Mutating a minibinder against a pentatricopeptide repeat protein

The site on this pentatricopeptide repeat-containing protein from Pentapetalae is a largely helical surface where leucine, isoleucine, valine and phenylalanine lie beside charged and polar side chains. A binder has to cover the hydrophobic groups while leaving the polar ones a partner or access to water. All structures here are modeled, so every effect on binding is a prediction rather than a measurement.

Target sequence: MVGLISACAQLGASKYANWVRDIAEISGFGPTENVLVGSALIDTYSKCGSLDNAFKVFQGVKERNVFSYSSMILGFAMHGRASAAIELFHEMLTTEIRPNKVTFIGVLTACSHAGIVD

Starting binder, 73 residues: SRRAREKRRFARRAAELIRLAGDYLLEQDENAEGIIPRRLRIGGVTFTIRTGSERAARFLERIARRSDRRLRQ

Folding the sequences together gives this model.
């Protein structure tokens, strides 16, 4: 399931991402209850759909991990939403979830208004 | 003014994350032989980063300069 969602991000097809999300939820692997599916959808929507859909998924999951935060932060950064990315990073710091390399890439990208290295 | 307060908040938050990024890079640097402090500025906010290499220091300094430029826009 997660691999299929990632392939959709690669293809840039938001309609396909919506279909995969629906199938995942019907199958019991939905983003609300599965943090890995949630983070994959956030990444997919950021790349091939809309940032609003990515943020809606982020807000709707029951449990977040470092990948959830990092994907959303990078999504904000790559869409020119530097302040939102930086604010979400600081929200992450109020949790037990520790930033990793991907998190810092995302937030530093936002600061540079970037010229991202990816 | 409201705009000035927003710019100051951005400067403080950007400075904090860049300082934390420096701490992170230092913790990951197995070859660090010393701590190289460097003073940086974003808008009216001056802060110090700690790095284990000149490469890391130049990288974070570049990001601080871009953040400062963003405030001028």
């Amino acid at each position: 399931m997660v691999g299929l969602i990632s392939a959709c991000a690669q293809l840039g097809a938001s309609k396909y991402a919506n279909w995969v999300r629906d199938i995942a939820e019907i199958s019991g692997f939905g983003p609300t209850e599965n943090v890995l599916v949630g983070s994959a959808l956030i990444d997919t929507y950021s790349k091939c759909g809309s940032l609003d859909n990515a943020f809606k998924v982020f807000q709707g999951v029951k449990e977040r991990n470092v990948f959830s935060y990092s994907s959303m932060i990078l999504g904000f950064a790559m869409h020119g939403r530097a302040s939102a990315a930086i604010e979400l990073f600081h929200e992450m710091l109020t949790t037990e979830i520790r930033p990793n390399k991907v998190t810092f890439i995302g937030v530093l990208t936002a600061c540079s208004h970037a010229g991202i290295v990816d | 003014s409201r705009r000035a307060r927003e710019k100051r908040r951005f400067a403080r938050r950007a400075a904090e994350l860049i300082r934390l990024a420096g701490d992170y890079l230092l913790e990951q640097d197995e070859n660090a032989e010393g701590i190289i402090p460097r003073r940086l500025r974003i808008g009216g906010v001056t802060f110090t980063i700690r790095t284990g290499s000149e490469r890391a220091a130049r990288f974070l300094e570049r990001i601080a300069r871009r953040s400062d430029r963003r405030l001028r826009q």

At the start, helix 1 of the binder runs from target E87 and H90 across I86, F89, V107 and L108 to F104 and K101. Binder helix 2 meets target L108, C111 and S112. Every mutation is in the binder and is compared with the parent sequence, the best design up to that point.

Trial 1. Y24W changes a helix 1 tyrosine that rests against target K101 and F104 and hydrogen-bonds to the K101 backbone. The Y24W variant probably binds the target about equally in the model, and the parent sequence stays. Tryptophan keeps the packing but gives up the hydrogen bond, which suggests that the aromatic surface matters more than the hydroxyl.

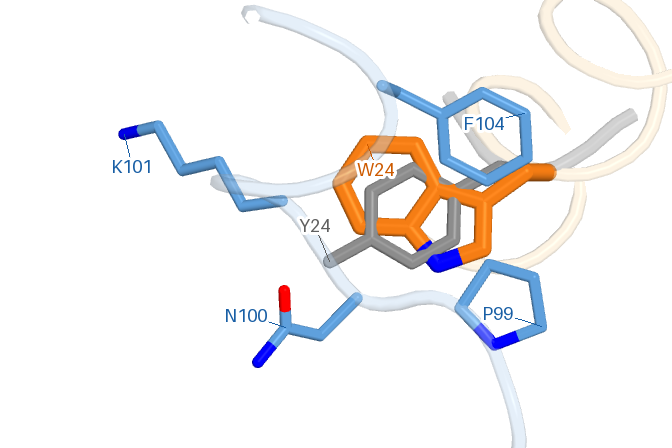
Y24W beside target P99, N100, K101 and F104, with the old side chain in gray, the new one in orange and target residues in blue. Only one of the repeated predictions is pictured each time, with dashes for its possible hydrogen bonds; the description keeps to bonds found in a majority of the models.

Trial 2. D23E lengthens an acidic helix 1 residue that has no lasting contact with the target. As a result of D23E, predicted affinity is gained, and this variant becomes the parent sequence. E23 also stays clear of the target, although binder R13 now leans on target I86. Glutamate suits helices better than aspartate, so it may steady the binding helix.

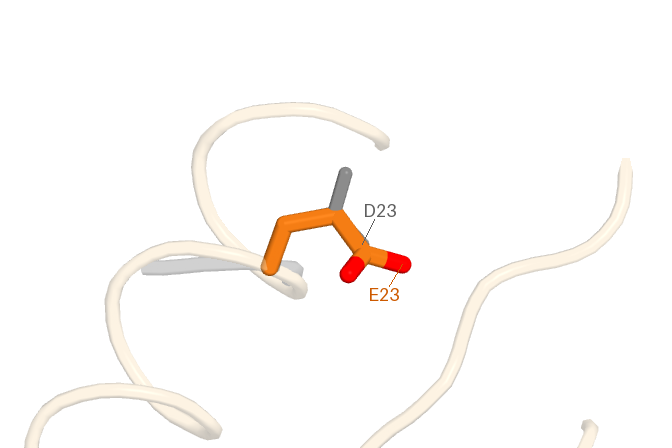
D23E, with no target residue close enough to draw.

Trial 3. R38Y replaces an arginine in strand 1 that makes no persistent target contact. The predicted effect on binding is strongly detrimental, and the mutation is dropped. The model no longer places the binder with confidence. Interface contacts do not explain this, though the arginine may support the binder's own fold.

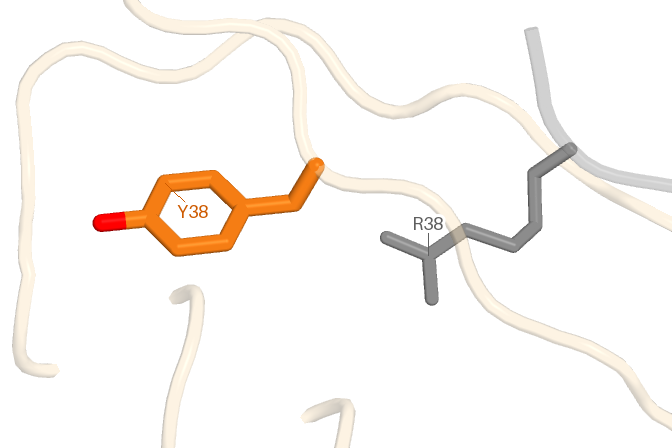
R38Y laid onto the parent's pose, with no target residue in range.

Trial 4. R13K alters a helix 1 arginine that lies against target I86 and H90 and forms a salt bridge with E87. The R13K variant is expected to bind worse and is not kept. Lysine retains the salt bridge and packs with E87 and H90 but leaves I86, while binder I63 gains contact with target L108. A positive charge alone appears insufficient, and side-chain shape may matter.

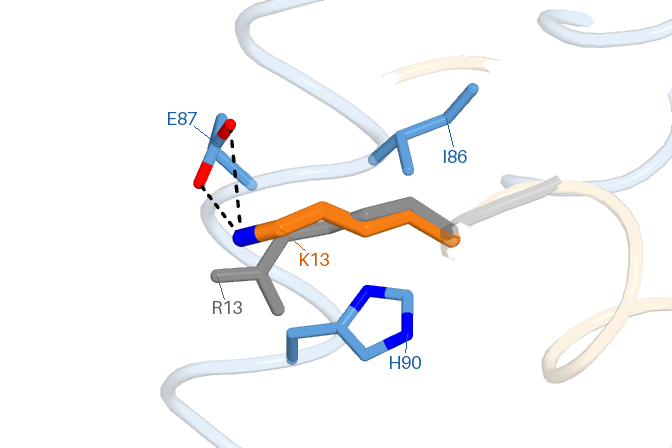
R13K with target I86, E87 and H90.

Trial 5. L17F enlarges a central helix 1 leucine that touches target I86, F89, H90, V107, L108 and C111. As a result of L17F, much of the predicted affinity is lost, so the parent sequence stands. No reliable bound arrangement emerges. With the leucine already so enclosed, a rigid aromatic ring probably has no room.

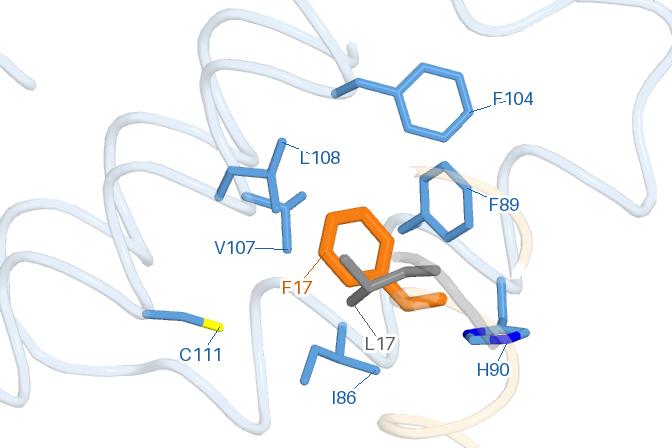
L17F among target I86, F89, H90, F104, V107, L108 and C111.

Trial 6. G34D puts an acid in place of a loop glycine that does not engage the target. The computed effect on binding is detrimental, and glycine stays. D34 finds no target partner, while binder R13 comes off target I86 and binder L20 comes off F104. Reduced loop flexibility might shift the binding helix, but the link is uncertain.

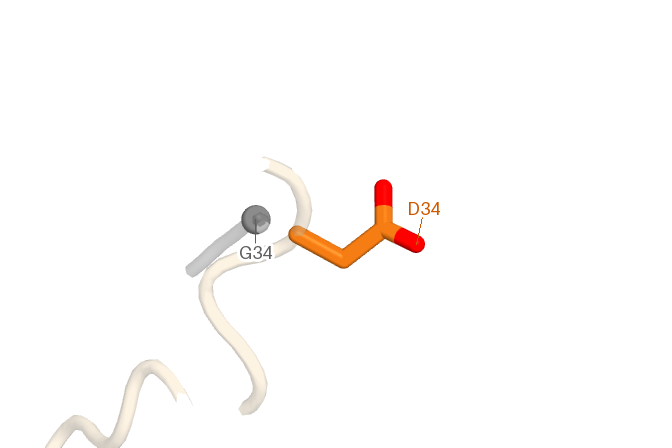
G34D, with no target residue near enough to show.

Trial 7. R9I removes the helix 1 arginine that forms a salt bridge with target E87. The R9I variant is predicted to bind far worse and is set aside. Its position on the target becomes uncertain. Isoleucine offers the carboxylate neither a charge nor a hydrogen bond, a likely reason for the loss.

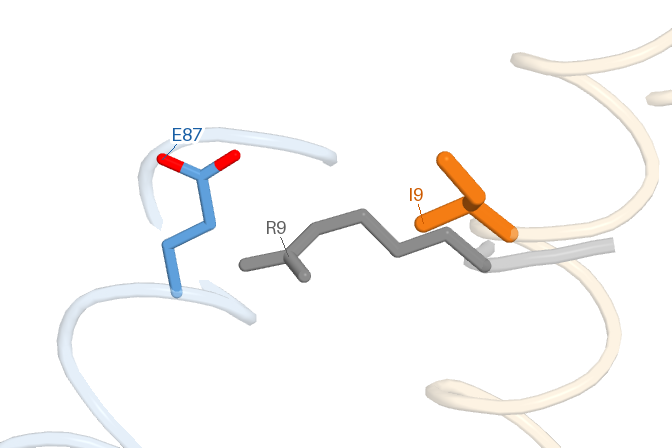
R9I next to target E87.

Trial 8. E27Y swaps a helix 1 glutamate with no stable target contact for an aromatic residue. As a result of E27Y, modeled affinity falls sharply, and the mutation is not carried forward. The model cannot settle on a convincing complex. The contacts do not reveal whether the lost charge or the added bulk is responsible.

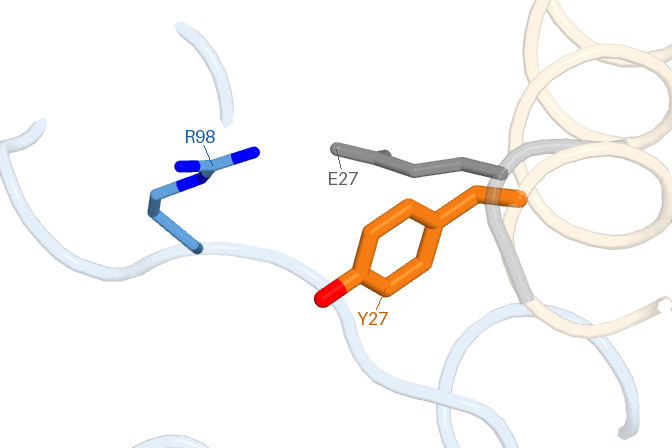
E27Y laid onto the parent's pose, near target R98.

Trial 9. E16A shortens a helix 1 glutamate that only grazes target H90. The predicted effect on binding is strongly detrimental, so E16 remains. The variant has no well-defined binding mode, which so faint a contact hardly explains. One possibility is that E16 helps organize nearby arginines on its own helix.

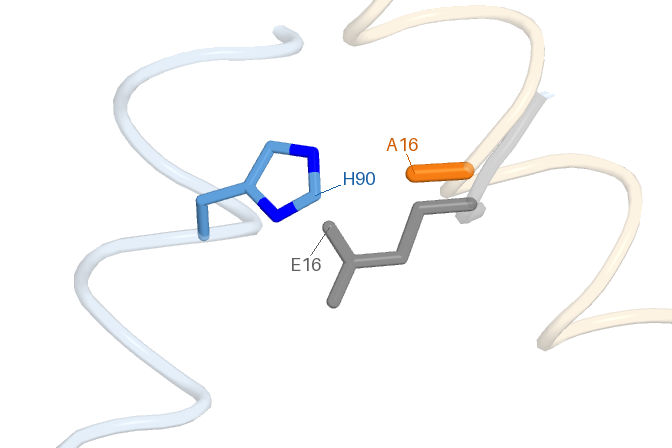
E16A beside target H90.

Trial 10. R9Y puts tyrosine in place of the arginine paired with target E87. The R9Y variant binds worse in the model, and the parent sequence is unchanged. Y9 packs against E87 and hydrogen-bonds to it. Binder R13 gains a backbone hydrogen bond with target H90 but leaves I86, and binder L60 reaches target L108. Together with the larger loss for R9I, this suggests that a neutral hydrogen bond only partly replaces the salt bridge.

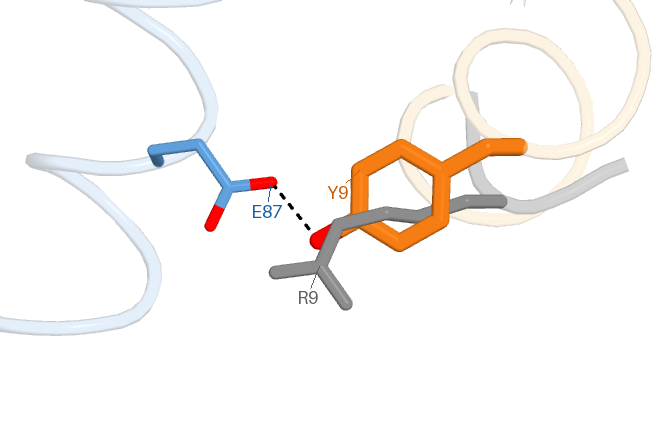
R9Y next to target E87.

Trial 11. L17A trims the leucine enclosed by target I86, F89, H90, V107, L108 and C111. As a result of L17A, predicted affinity rises greatly, and D23E/L17A becomes the parent sequence. Alanine touches just F89 and V107. Binder F10 now reaches target A82 and S83, and binder R13 forms a backbone hydrogen bond with H90, although R13 leaves I86 and binder F59 leaves L108. A small residue probably lets the helix seat better, which also fits the result with phenylalanine.

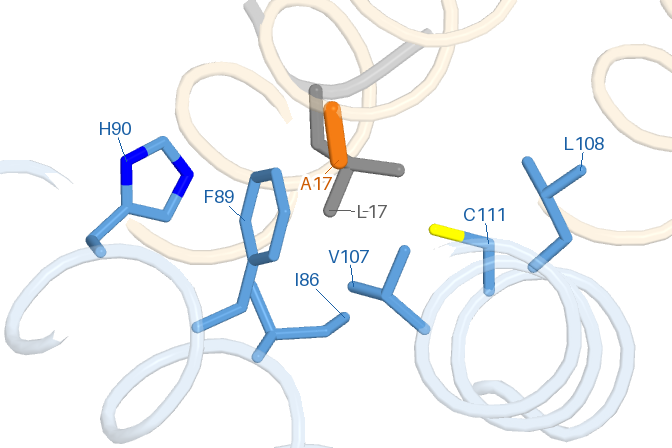
L17A among target I86, F89, H90, V107, L108 and C111.

Trial 12. R13I replaces an arginine that now packs with target E87 and H90, with a salt bridge to the first and a backbone hydrogen bond with the second. The predicted effect on binding is neutral, and arginine stays. Isoleucine lies against I86 and H90 without either polar interaction, and binder R9 adds packing with E87. Binder E16, I18 and L60 lose contact with target H90, C111 and L108, respectively. Hydrophobic packing may offset the missing charge. As with lysine, charge does not seem decisive here, although that trial had a different parent.

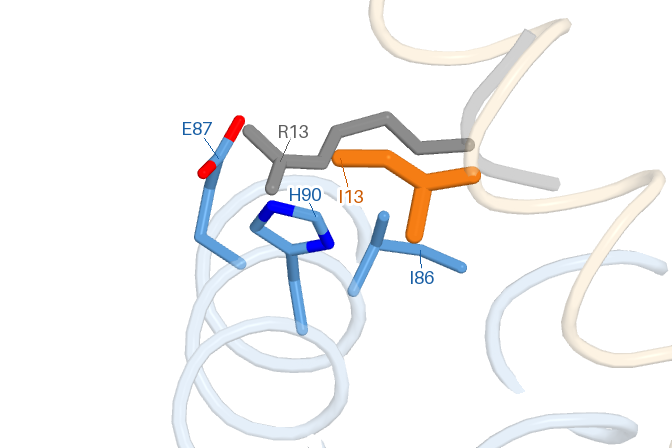
R13I with target I86, E87 and H90.

Trial 13. R38Y is tried on the new parent sequence, where this strand arginine still has no regular target contact. The R38Y variant is predicted to bind far worse and is discarded. Again there is no dependable placement on the target. The same result in both backgrounds points to an indirect role for R38.

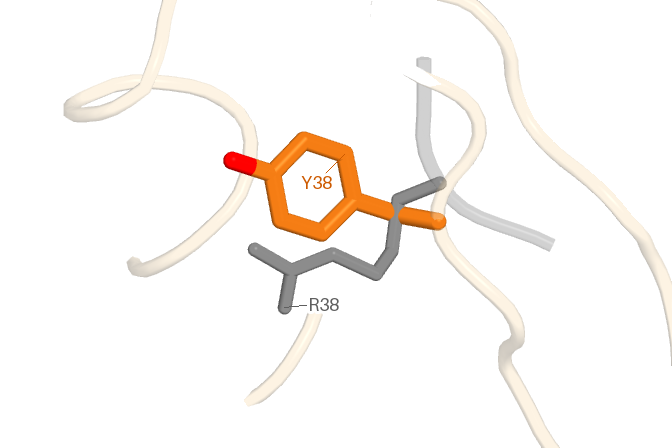
R38Y overlaid on the D23E/L17A pose, with no target residue close by.

Trial 14. G34D returns to the loop glycine, which remains out of contact with the target. As a result of G34D, predicted affinity is neither gained nor lost, and the parent sequence is retained. D34 stays off the interface, while binder F59 takes over from L60 against target L108. The earlier penalty appears to depend on the background, and the A17 interface may tolerate the loop change better.

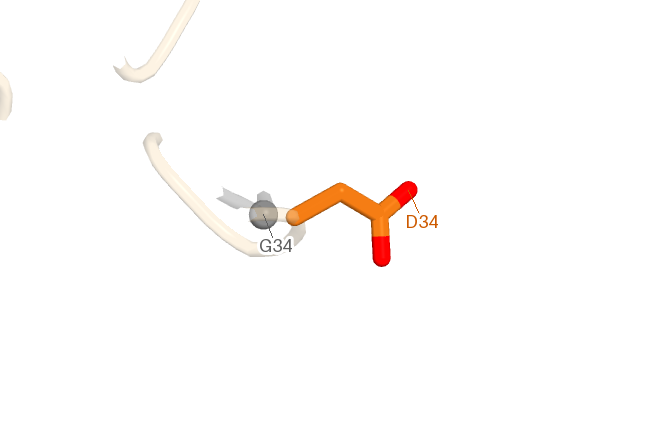
G34D in the D23E/L17A background, with no target residue in range.

Trial 15. Y24W now replaces a tyrosine that touches target N100, K101 and F104 and hydrogen-bonds to the K101 backbone. The modeled effect on binding is neutral, so tyrosine stays. Tryptophan covers the same residues without the hydrogen bond, again suggesting that either aromatic side chain serves.

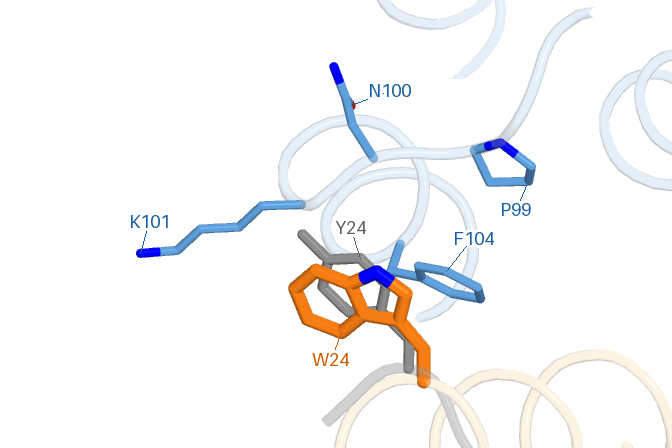
Y24W in the D23E/L17A background, beside target P99, N100, K101 and F104.

Trial 16. R5A removes an arginine near the start of helix 1 that has no consistent target partner. The R5A variant is expected to bind about equally and is not adopted. Alanine is also out of contact, though binder F59 picks up target L108. Unlike the charge at binder position 9, this one seems dispensable.

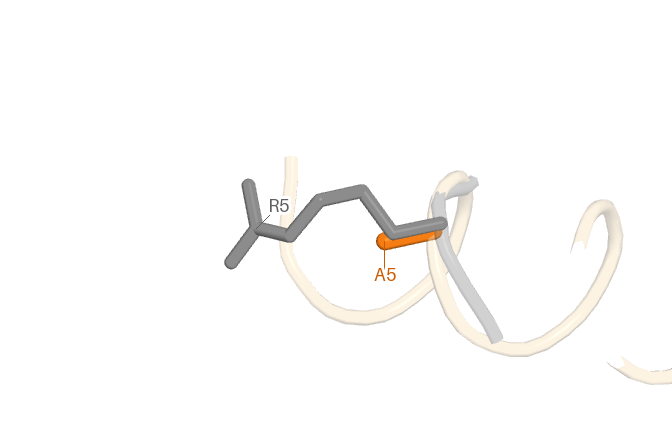
R5A, with no target residue close enough to draw.

Trial 17. I36L exchanges a strand 1 isoleucine, free of lasting target contact, for its isomer. As a result of I36L, computed affinity is essentially unchanged, and the parent sequence holds. L36 stays off the target. Binder R13 shifts its packing from target E87 to I86, and binder F59 replaces I63 against L108. Similar size and hydrophobicity probably account for the tolerance.

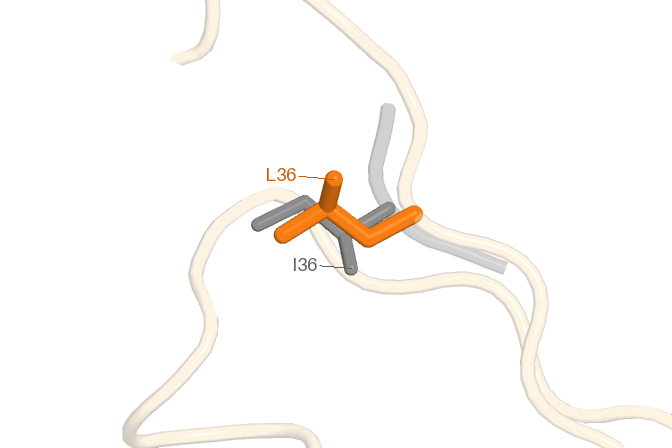
I36L, with no target residue nearby.

Trial 18. R19E reverses the charge of a helix 1 residue that does not hold on to the target. The predicted effect on binding is neutral, and the mutation is left out. E19 has no target partner either, and binder R13 moves its packing from target E87 to I86. Position 19 likely faces solvent, where either charge is acceptable.

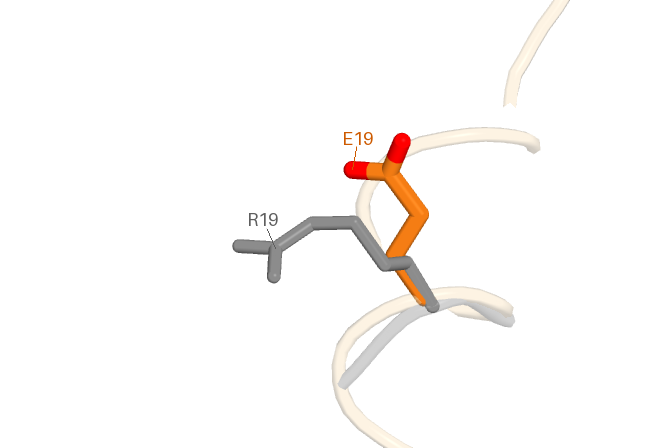
R19E, with no target residue near enough to show.

The best design is D23E/L17A, which has a confidently modeled interface and is predicted to bind far better than the starting binder.

Final sequence: SRRAREKRRFARRAAEAIRLAGEYLLEQDENAEGIIPRRLRIGGVTFTIRTGSERAARFLERIARRSDRRLRQ

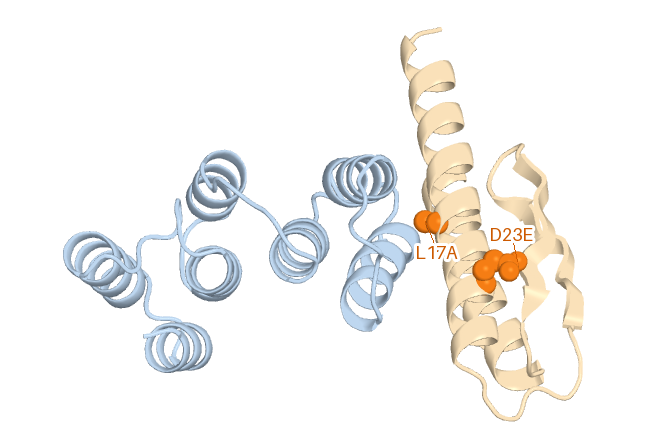
The whole final complex, with the target in pale blue, the binder in pale orange and the side chains changed by D23E/L17A as orange spheres.

The predictions favor a binder helix that presents a small side chain at position 17, against target F89 and V107. Alanine does much better than leucine, and phenylalanine much worse. Around it, binder F10 covers target A82, S83, I86 and A114, I18 meets C111, L20 lies on F89, L93 and F104, and A21 meets F104 and L108. From helix 2, L60 and I63 add hydrophobic cover over target L108, R66 rests on S112, and S67 hydrogen-bonds to the C111 backbone. These surrounding positions are not varied, so their roles rest on modeled contacts alone.

Toward the edges, the predictions favor arginine at binder position 9 to pair with target E87, and tyrosine or tryptophan at 24 over K101 and F104. Position 13, against target H90, accepts arginine or isoleucine, while lysine does worse in the one background tried. Off the interface, glutamate is preferred to aspartate at 23, and the changes tried at 5, 19 and 36 make little difference. The models argue against bulk at 17, loss of the charge at 9, and E16A, E27Y and R38Y, which carry large predicted costs even though the original residues have little or no contact with the target.